Side-chain edits in a minibinder designed against Methanoregula DNA polymerase sigma

The target was DNA polymerase sigma from Methanoregula, or possibly one domain of it: MTSDRVLDLFYTEAVPVIRRVFFPEKVLVFGSRVKGTALENSDIDVIIIADFFRDIPFVNRAALVMKSVPFNRHVDYLCYTPDEFERTKDRSLILRDAAAYAVNVTG

The starting design was a minibinder of 74 residues: MKERLKELVEQFFKDGKDSKAFKKFFKELRKNGFKISKKEYLRALELVQQIIFLNSDEEEQKKQIVKFFEIKMQ

A model of the two together, with the target as the first chain:
């Protein structure tokens, strides 16, 4: 079975670091690479749900994750506390779409 | 460009910070050279709405929206 090699590398190299640094309740991967519609240079779309983000402004969280988690390709991180995720998941078009097919990779 | 962005964000809030106001705001950004695809536009609108929803303080909302577009313009 041909899987997306970029996702395989992300699962192997990035997810363990995300777990160790941010102690997430949940890590979800979504977007074109998961749906099988990705182009060669398509980004990886990732949701991280962790209490770690509580005192960090929403706009700053993605950059913090990218700085903390080395990976050889751009990743679009959406980062929420559990409370924020619960409040937002049914209001957000992005999160509602992702809920239909996102892969839970928390481990 | 940063001072202009702050002015545009202020106007966005005066215009009601809804999707119609965002469309006007984005037209002004495009006049100042900011270009993104339709999909990137919709994602930017969504994330701006999340900044507004997740923060109750209007000055904090404005600061984060300014920061969001500063990052994207780099």
């Amino acid at each position: 079975m041909t899987s997306d090699r970029v996702l395989d590398l992300f699962y192997t190299e990035a997810v363990p670091v995300i777990r160790r640094v941010f102690f997430p309740e949940k890590v979800l991967v979504f977007g074109s690479r998961v749906k099988g519609t990705a182009l060669e240079n398509s980004d990886i779309d990732v949701i991280i749900i962790a209490d770690f983000f509580r005192d960090i402004p929403f706009v700053n969280r993605a950059a913090l994750v990218m700085k903390s988690v080395p990976f050889n390709r751009h990743v679009d991180y959406l980062c929420y506390t559990p409370d924020e995720f619960e409040r937002t998941k049914d209001r957000s078009l992005i999160l509602r779409d992702a809920a239909a097919y996102a892969v839970n990779v928390t481990g | 460009m940063k001072e202009r962005l702050k002015e545009l964000v202020e106007q966005f809030f005066k215009d009601g910070k809804d999707s119609k106001a965002f469309k006007k705001f984005f037209k002004e950004l495009r006049k100042n050279g900011f270009k993104i695809s339709k999909k990137e536009y919709l994602r930017a609108l969504e994330l701006v709405q999340q900044i507004i929803f997740l923060n109750s303080d209007e000055e904090e909302q404005k600061k984060q929206i300014v920061k969001f577009f500063e990052i994207k313009m780099q």

The site on the target combined a hydrophobic patch (Pro57, Phe58, Val59), strand residues (Asp45, Leu78, Tyr80) and a largely polar stretch from Glu84 to Ser92, followed by Leu93 and Ile94. The binder laid its third helix across this surface with residues 43 to 54, while Gln64, Lys67 and Phe68 of its fourth helix gathered around target Val59. All structures and binding effects were computed, not measured, and may be mistaken. Each step edited the best design so far, called the parent sequence.

The predicted outcome of F25L and M73Q was improved engagement of the target. Neither position, in the second and fourth helices respectively, made steady contact before or after. Packing shifted elsewhere, with binder Phe53 replacing Gln50 against target Thr88, but the contacts did not explain the gain. Both edits were carried forward.

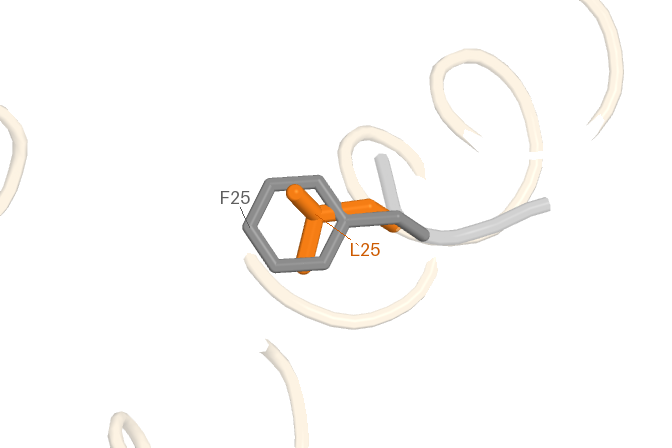
F25L, with the old side chain gray and the new one orange; target residues, blue in other close-ups, are too distant to appear. Each close-up shows one of several predicted models, with close polar atoms joined by dashes; some don't hold up in repeat predictions, and the text doesn't count them.

Once E46H and K67L were made, the binder was expected to grip more loosely than the parent sequence. Histidine kept the glutamate's hydrogen bond to target Ser92 but lost that to the Leu93 backbone, while leucine, like lysine, rested on target Val59. Binder Gln50 also lost its bond to Ser92, so weaker hydrogen bonding around this target loop was a plausible cause.

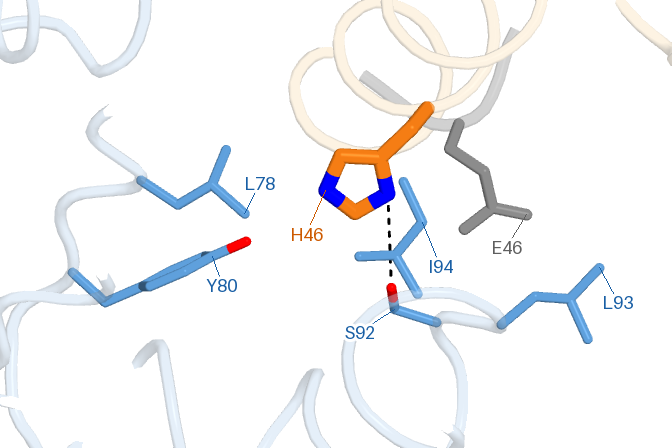
E46H beside target Tyr80, Ser92, Leu93 and Ile94.

R43I and Q64Y rendered the binder far less potent in the prediction. Binder Arg43 had formed a salt bridge with target Asp45, and Gln64 had hydrogen-bonded to the target backbone at Phe58 and Val59. The variant could not be placed reliably, leaving its contacts, and each edit's share of the loss, unknown.

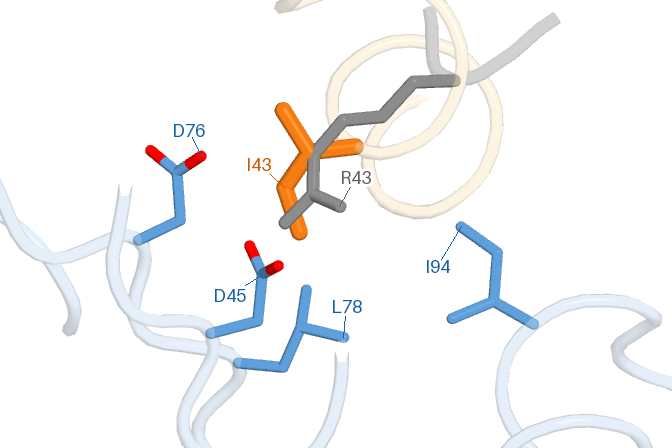
R43I beside target Asp45, Asp76, Leu78 and Ile94.

Modelling suggested that E60F and Q64F greatly loosened binding, and no dependable arrangement of the complex emerged. Binder Glu60 had only grazed target Pro57, whereas Gln64 had bonded to the neighbouring target backbone. A phenylalanine side chain cannot make such bonds, which made Q64F the likelier cause.

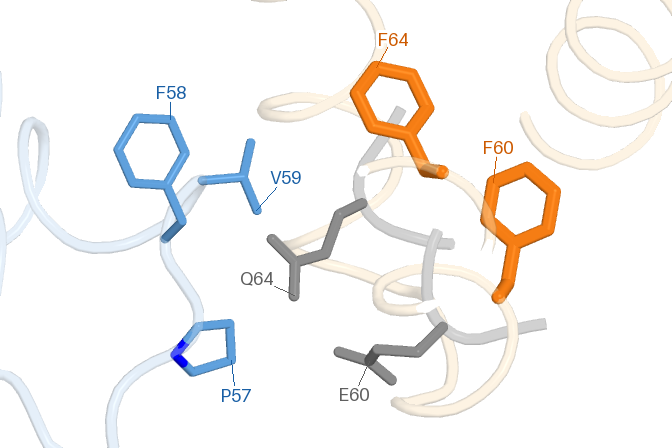
Q64F and E60F laid onto the earlier design's pose, with target Pro57, Phe58 and Val59.

E46L and E60Y, which each removed a negative charge, were predicted to weaken binding sharply. Leucine retained contact with target Ile94 but gave up the hydrogen bonds to Ser92 and Leu93, and tyrosine remained at the fringe near target Pro57. Binder Gln50 and Ile51 lost interactions too. Hydrophobic contact at position 46 seemed a poor substitute for a carboxylate.

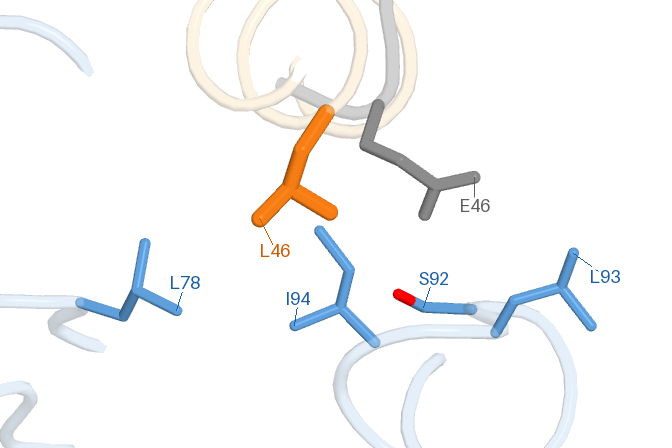
E46L with target Leu78, Ser92, Leu93 and Ile94.

For R43Q and L54N, the computed outcome was a large loss of engagement, with no trustworthy model of the complex. Glutamine removed the charge that had paired with target Asp45. Asparagine put a polar amide where leucine had nestled against target Phe58, Tyr80 and Glu84, probably a poor match for the aromatic rings, although either edit could have contributed.

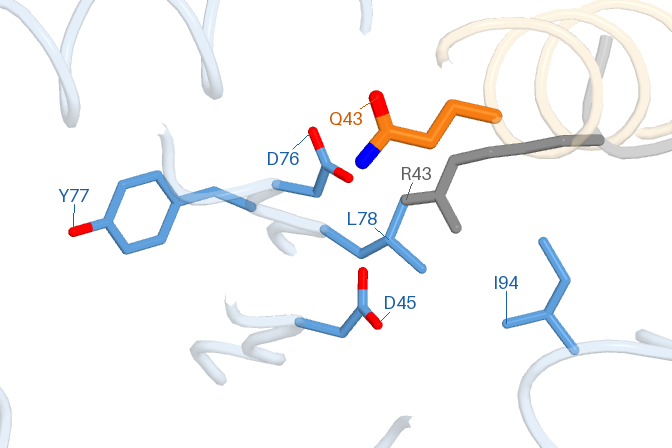
R43Q near target Asp45, Asp76, Leu78 and Ile94.

With E46Y and I51L in place, the expected grip was much looser than that of the parent sequence. Tyrosine lay against target Ile94 without the glutamate's hydrogen bonds to Ser92 and Leu93. Binder Leu51 kept the contact with target Phe58 and added Val59, so the lost polar bonds offered the readier explanation.

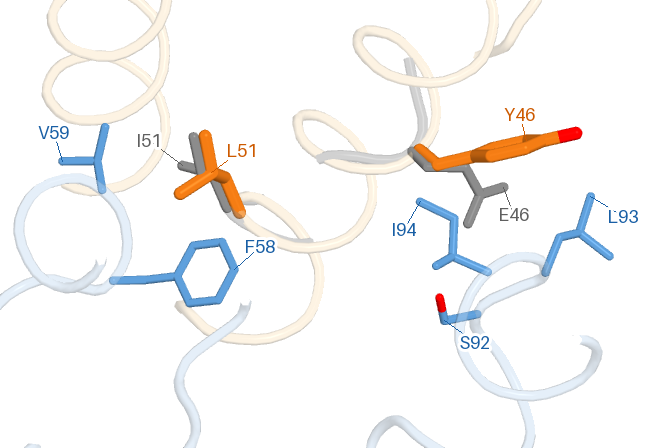
E46Y and I51L with target Phe58, Val59, Ser92, Leu93 and Ile94.

L54Y and F68Y left the binder with far lower predicted potency. Leucine had sat against target Phe58, Tyr80 and Glu84, and phenylalanine against Val59. Both edits brought a hydroxyl into largely nonpolar contacts, and the ring at position 54 may have been too bulky, but the placement was too uncertain to tell.

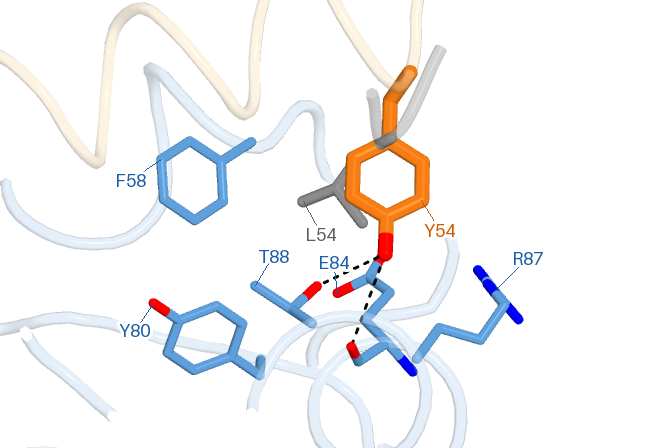
L54Y among target Phe58, Tyr80, Glu84, Arg87 and Thr88.

The modelled complex suggested that F53K and L54I loosened binding greatly. Lysine lost the phenylalanine's contact with target Arg87 and brought a positive charge close to Arg91, where repulsion was likely. Isoleucine touched the same target residues as leucine, although its branching near the backbone may have altered the fit.

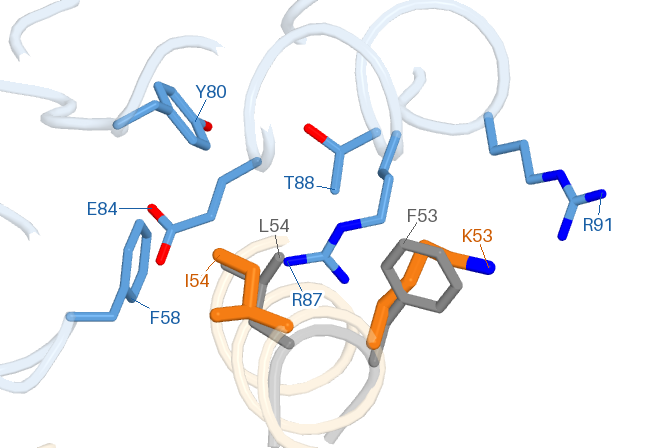
L54I and F53K with target Phe58, Tyr80, Glu84, Arg87 and Arg91.

F53E and I71V, one in each contacting helix, weakened predicted binding. Glutamate formed a salt bridge with target Arg91 in place of the ring's packing along Arg87, Thr88 and Arg91, and valine lost a marginal contact with target Val59. Pairing the charges was not enough, perhaps because water competes strongly for surface salt bridges.

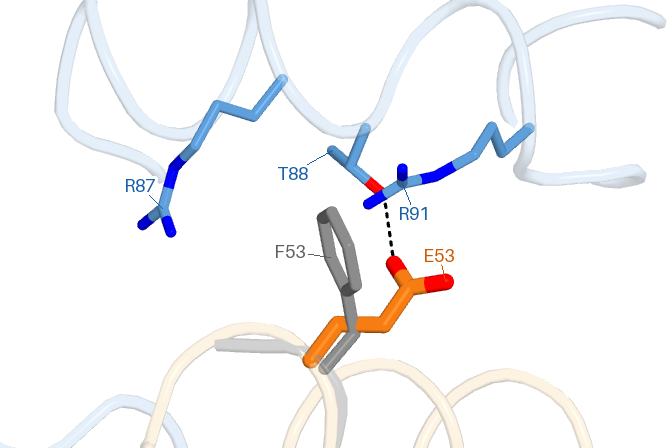
F53E facing target Arg87, Thr88 and Arg91.

The predicted result of E46L and L54H was a severe loss of engagement, and the binder could not be positioned with any certainty. The pair removed both the carboxylate that had bonded to target Ser92 and Leu93 and the leucine beside target Phe58. Their separate costs could not be resolved.

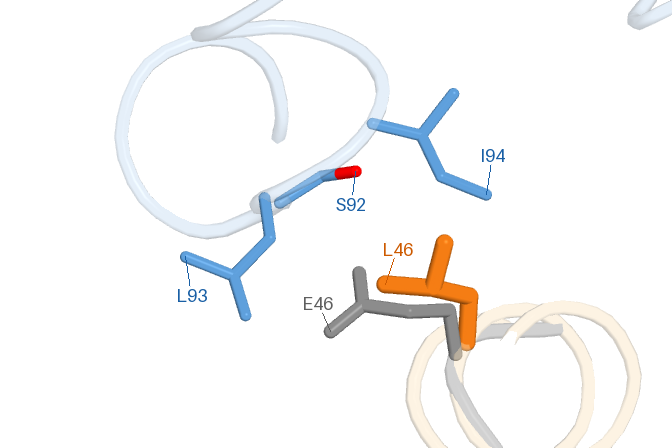
E46L laid onto the earlier design's pose, with target Ser92, Leu93 and Ile94.

Once E46D and K67E were made, the binder was expected to grip more tightly than the parent sequence. Aspartate preserved the hydrogen bonds to target Ser92 and the Leu93 backbone and also packed against Ser92. Binder Glu67 stayed on target Val59 and gained a hydrogen bond to Asn60, while binder Leu47 now reached target Ile94. The shorter carboxylate may have seated the helix better against the loop, though neither edit was tested alone. Both were carried forward.

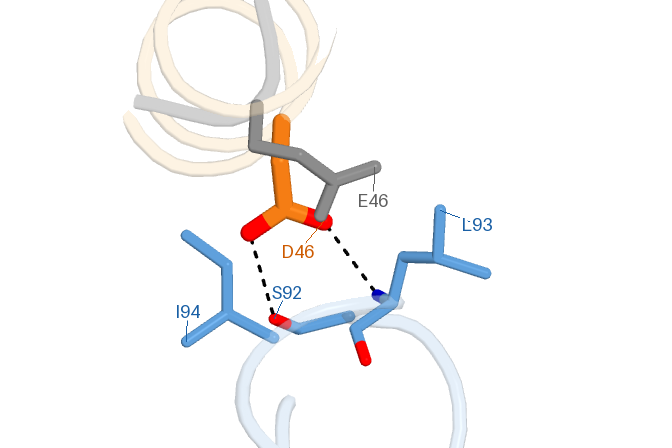
E46D beside target Ser92, Leu93 and Ile94.

F53G and E67A rendered the binder more potent in the prediction. Glycine gave up the packing along target Arg87, Thr88 and Arg91, and alanine lost the bond to target Asn60 and scarcely reached Val59. Binder Gln50 regained target Thr88, while Leu54 left target Tyr80. These changes, mostly losses, did not readily explain the improvement. The variant became the parent sequence.

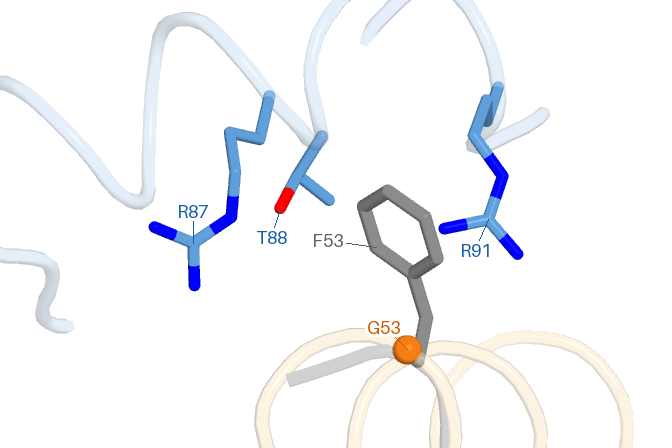
F53G opposite target Arg87, Thr88 and Arg91.

According to the modelled complex, L47R and L54M loosened binding substantially. Arginine exchanged target Ile94 for Phe58, Leu78 and a salt bridge with Asp76, and methionine added target Tyr80. However, binder Asp46 lost its bond to the target Leu93 backbone, and Gln50 its bond to target Ser92. The new contacts apparently did not compensate for the disturbance at the loop.

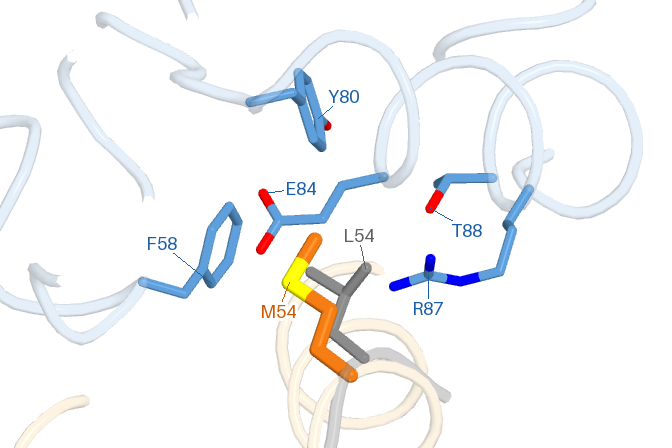
L54M among target Phe58, Tyr80, Glu84, Arg87 and Thr88.

Q50N and A67G, each removing a carbon, were predicted to weaken binding. Asparagine still hydrogen-bonded to target Tyr80 but took Arg91 as a partner in place of Ser92, suggesting that glutamine's length was needed to span Tyr80 and Ser92. Glycine, like alanine, hardly met target Val59, though it may have made the helix less stable.

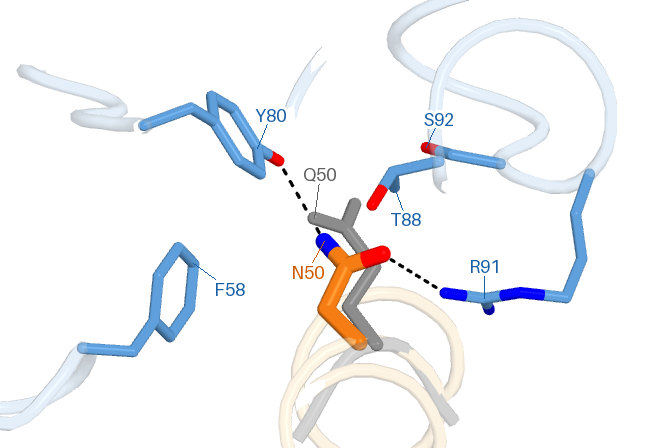
Q50N with target Phe58, Tyr80, Thr88, Arg91 and Ser92.

The computed outcome of I51Y and E60N was a large loss of engagement. Tyrosine touched target Phe58 and Val59 as isoleucine had, and asparagine dropped a faint contact with target Pro57. Binder Gln64 lost both its packing on Pro57 and its bond to the Phe58 backbone, so the larger ring may have crowded this patch.

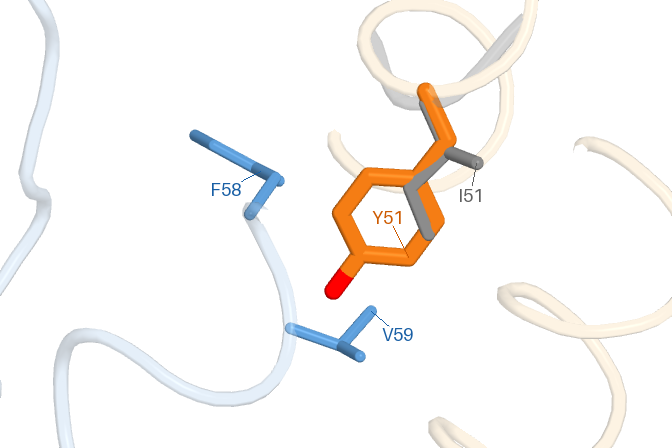
I51Y against target Phe58 and Val59.

After L47W and A67N, the binder was expected to hold the target far more loosely than the parent sequence did. Tryptophan lay on target Phe58 and Leu78 instead of Ile94, and asparagine contacted target Val59 and bonded to Asn60. As in the step with L47R, binder Gln50 lost its bond to target Ser92, consistent with a large residue at position 47 displacing the helix.

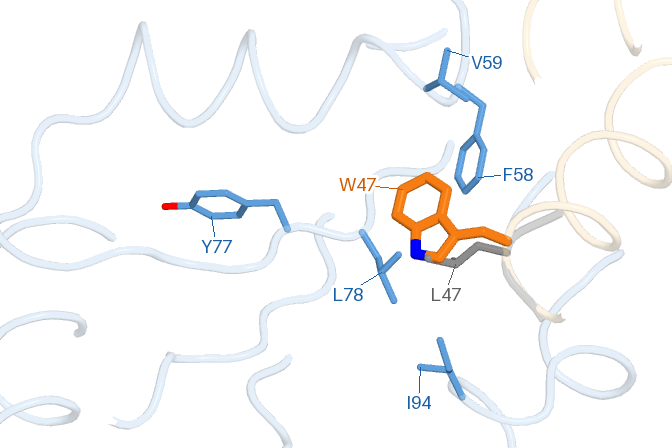
L47W near target Phe58, Val59, Leu78 and Ile94.

R43A and G53I left predicted potency about the same. In this parent sequence, binder Arg43 no longer paired with target Asp45 and merely leaned on Ile94, so alanine probably had little to lose. Binder Ile53 packed against target Arg91 and made a backbone hydrogen bond to Arg87. Opposing effects could have cancelled, and the edits were not kept.

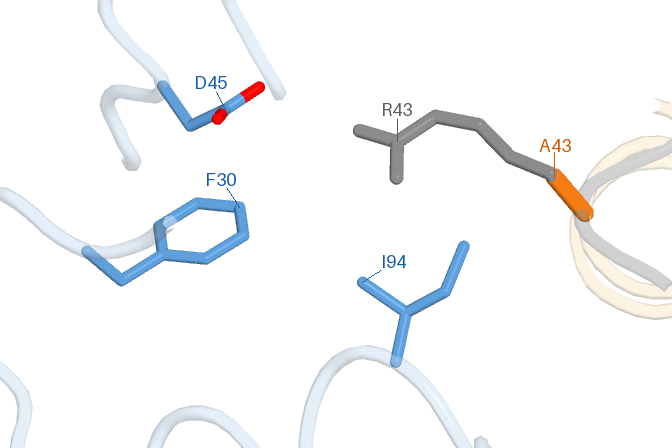
R43A with target Phe30, Asp45 and Ile94.

Modelling suggested that L54R and E60F loosened binding drastically, leaving no reliable complex to inspect. Binder Glu60 had been peripheral, whereas Leu54 had lain against target Phe58 and Glu84. Arginine might in principle have paired with that target glutamate, but a long, charged side chain probably suited the partly aromatic surface poorly.

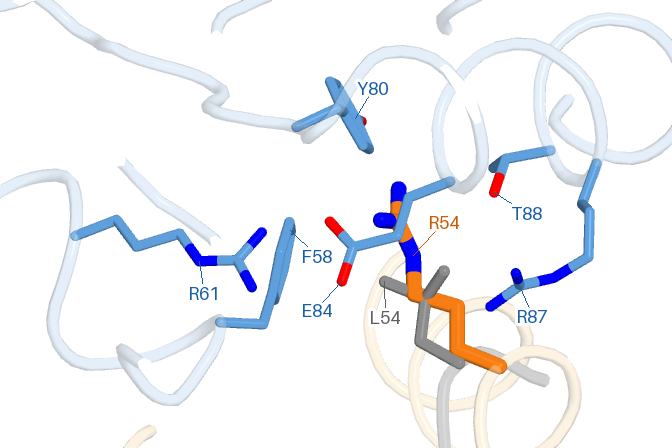
L54R laid onto the earlier design's pose, with target Phe58, Arg61, Tyr80 and Glu84.

The best design overall carried F25L, E46D, F53G, K67A (by way of glutamate) and M73Q. It was predicted to bind far better than the starting design, with a confidently modelled interface.

Its sequence was: MKERLKELVEQFFKDGKDSKAFKKLFKELRKNGFKISKKEYLRALDLVQQIIGLNSDEEEQKKQIVAFFEIKQQ

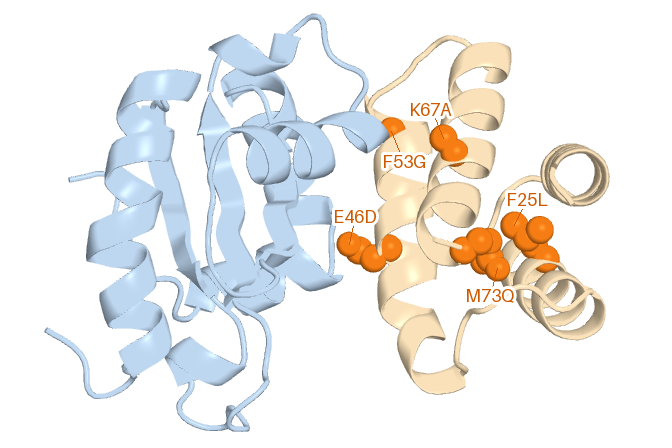
The final complex, with the target pale blue, the binder pale orange and the side chains that differ from the start as orange spheres.

The predictions favoured a binder that hydrogen-bonded to the target's Ser92 loop while covering Phe58 and Val59 with aliphatic side chains of moderate size. At the loop, this meant a carboxylate at binder position 46, aspartate in the best design, and a glutamine at position 50 linking target Tyr80 and Ser92. Binder Leu47, Ile51 and Leu54 supplied the nonpolar packing, and Gln64 bonded to the target backbone at Phe58. Binder positions 53 and 67 could be small, and Arg43 appeared dispensable in the final background.

The predictions disfavoured removing the carboxylate at binder position 46, shortening Gln50, placing bulky residues at 47 or 51, making position 64 aromatic, and every replacement tried for Leu54. Because the edits came in pairs, these preferences remained inferences. Added salt bridges or aromatic contacts did not rescue predicted binding when hydrogen bonds to the target loop were lost.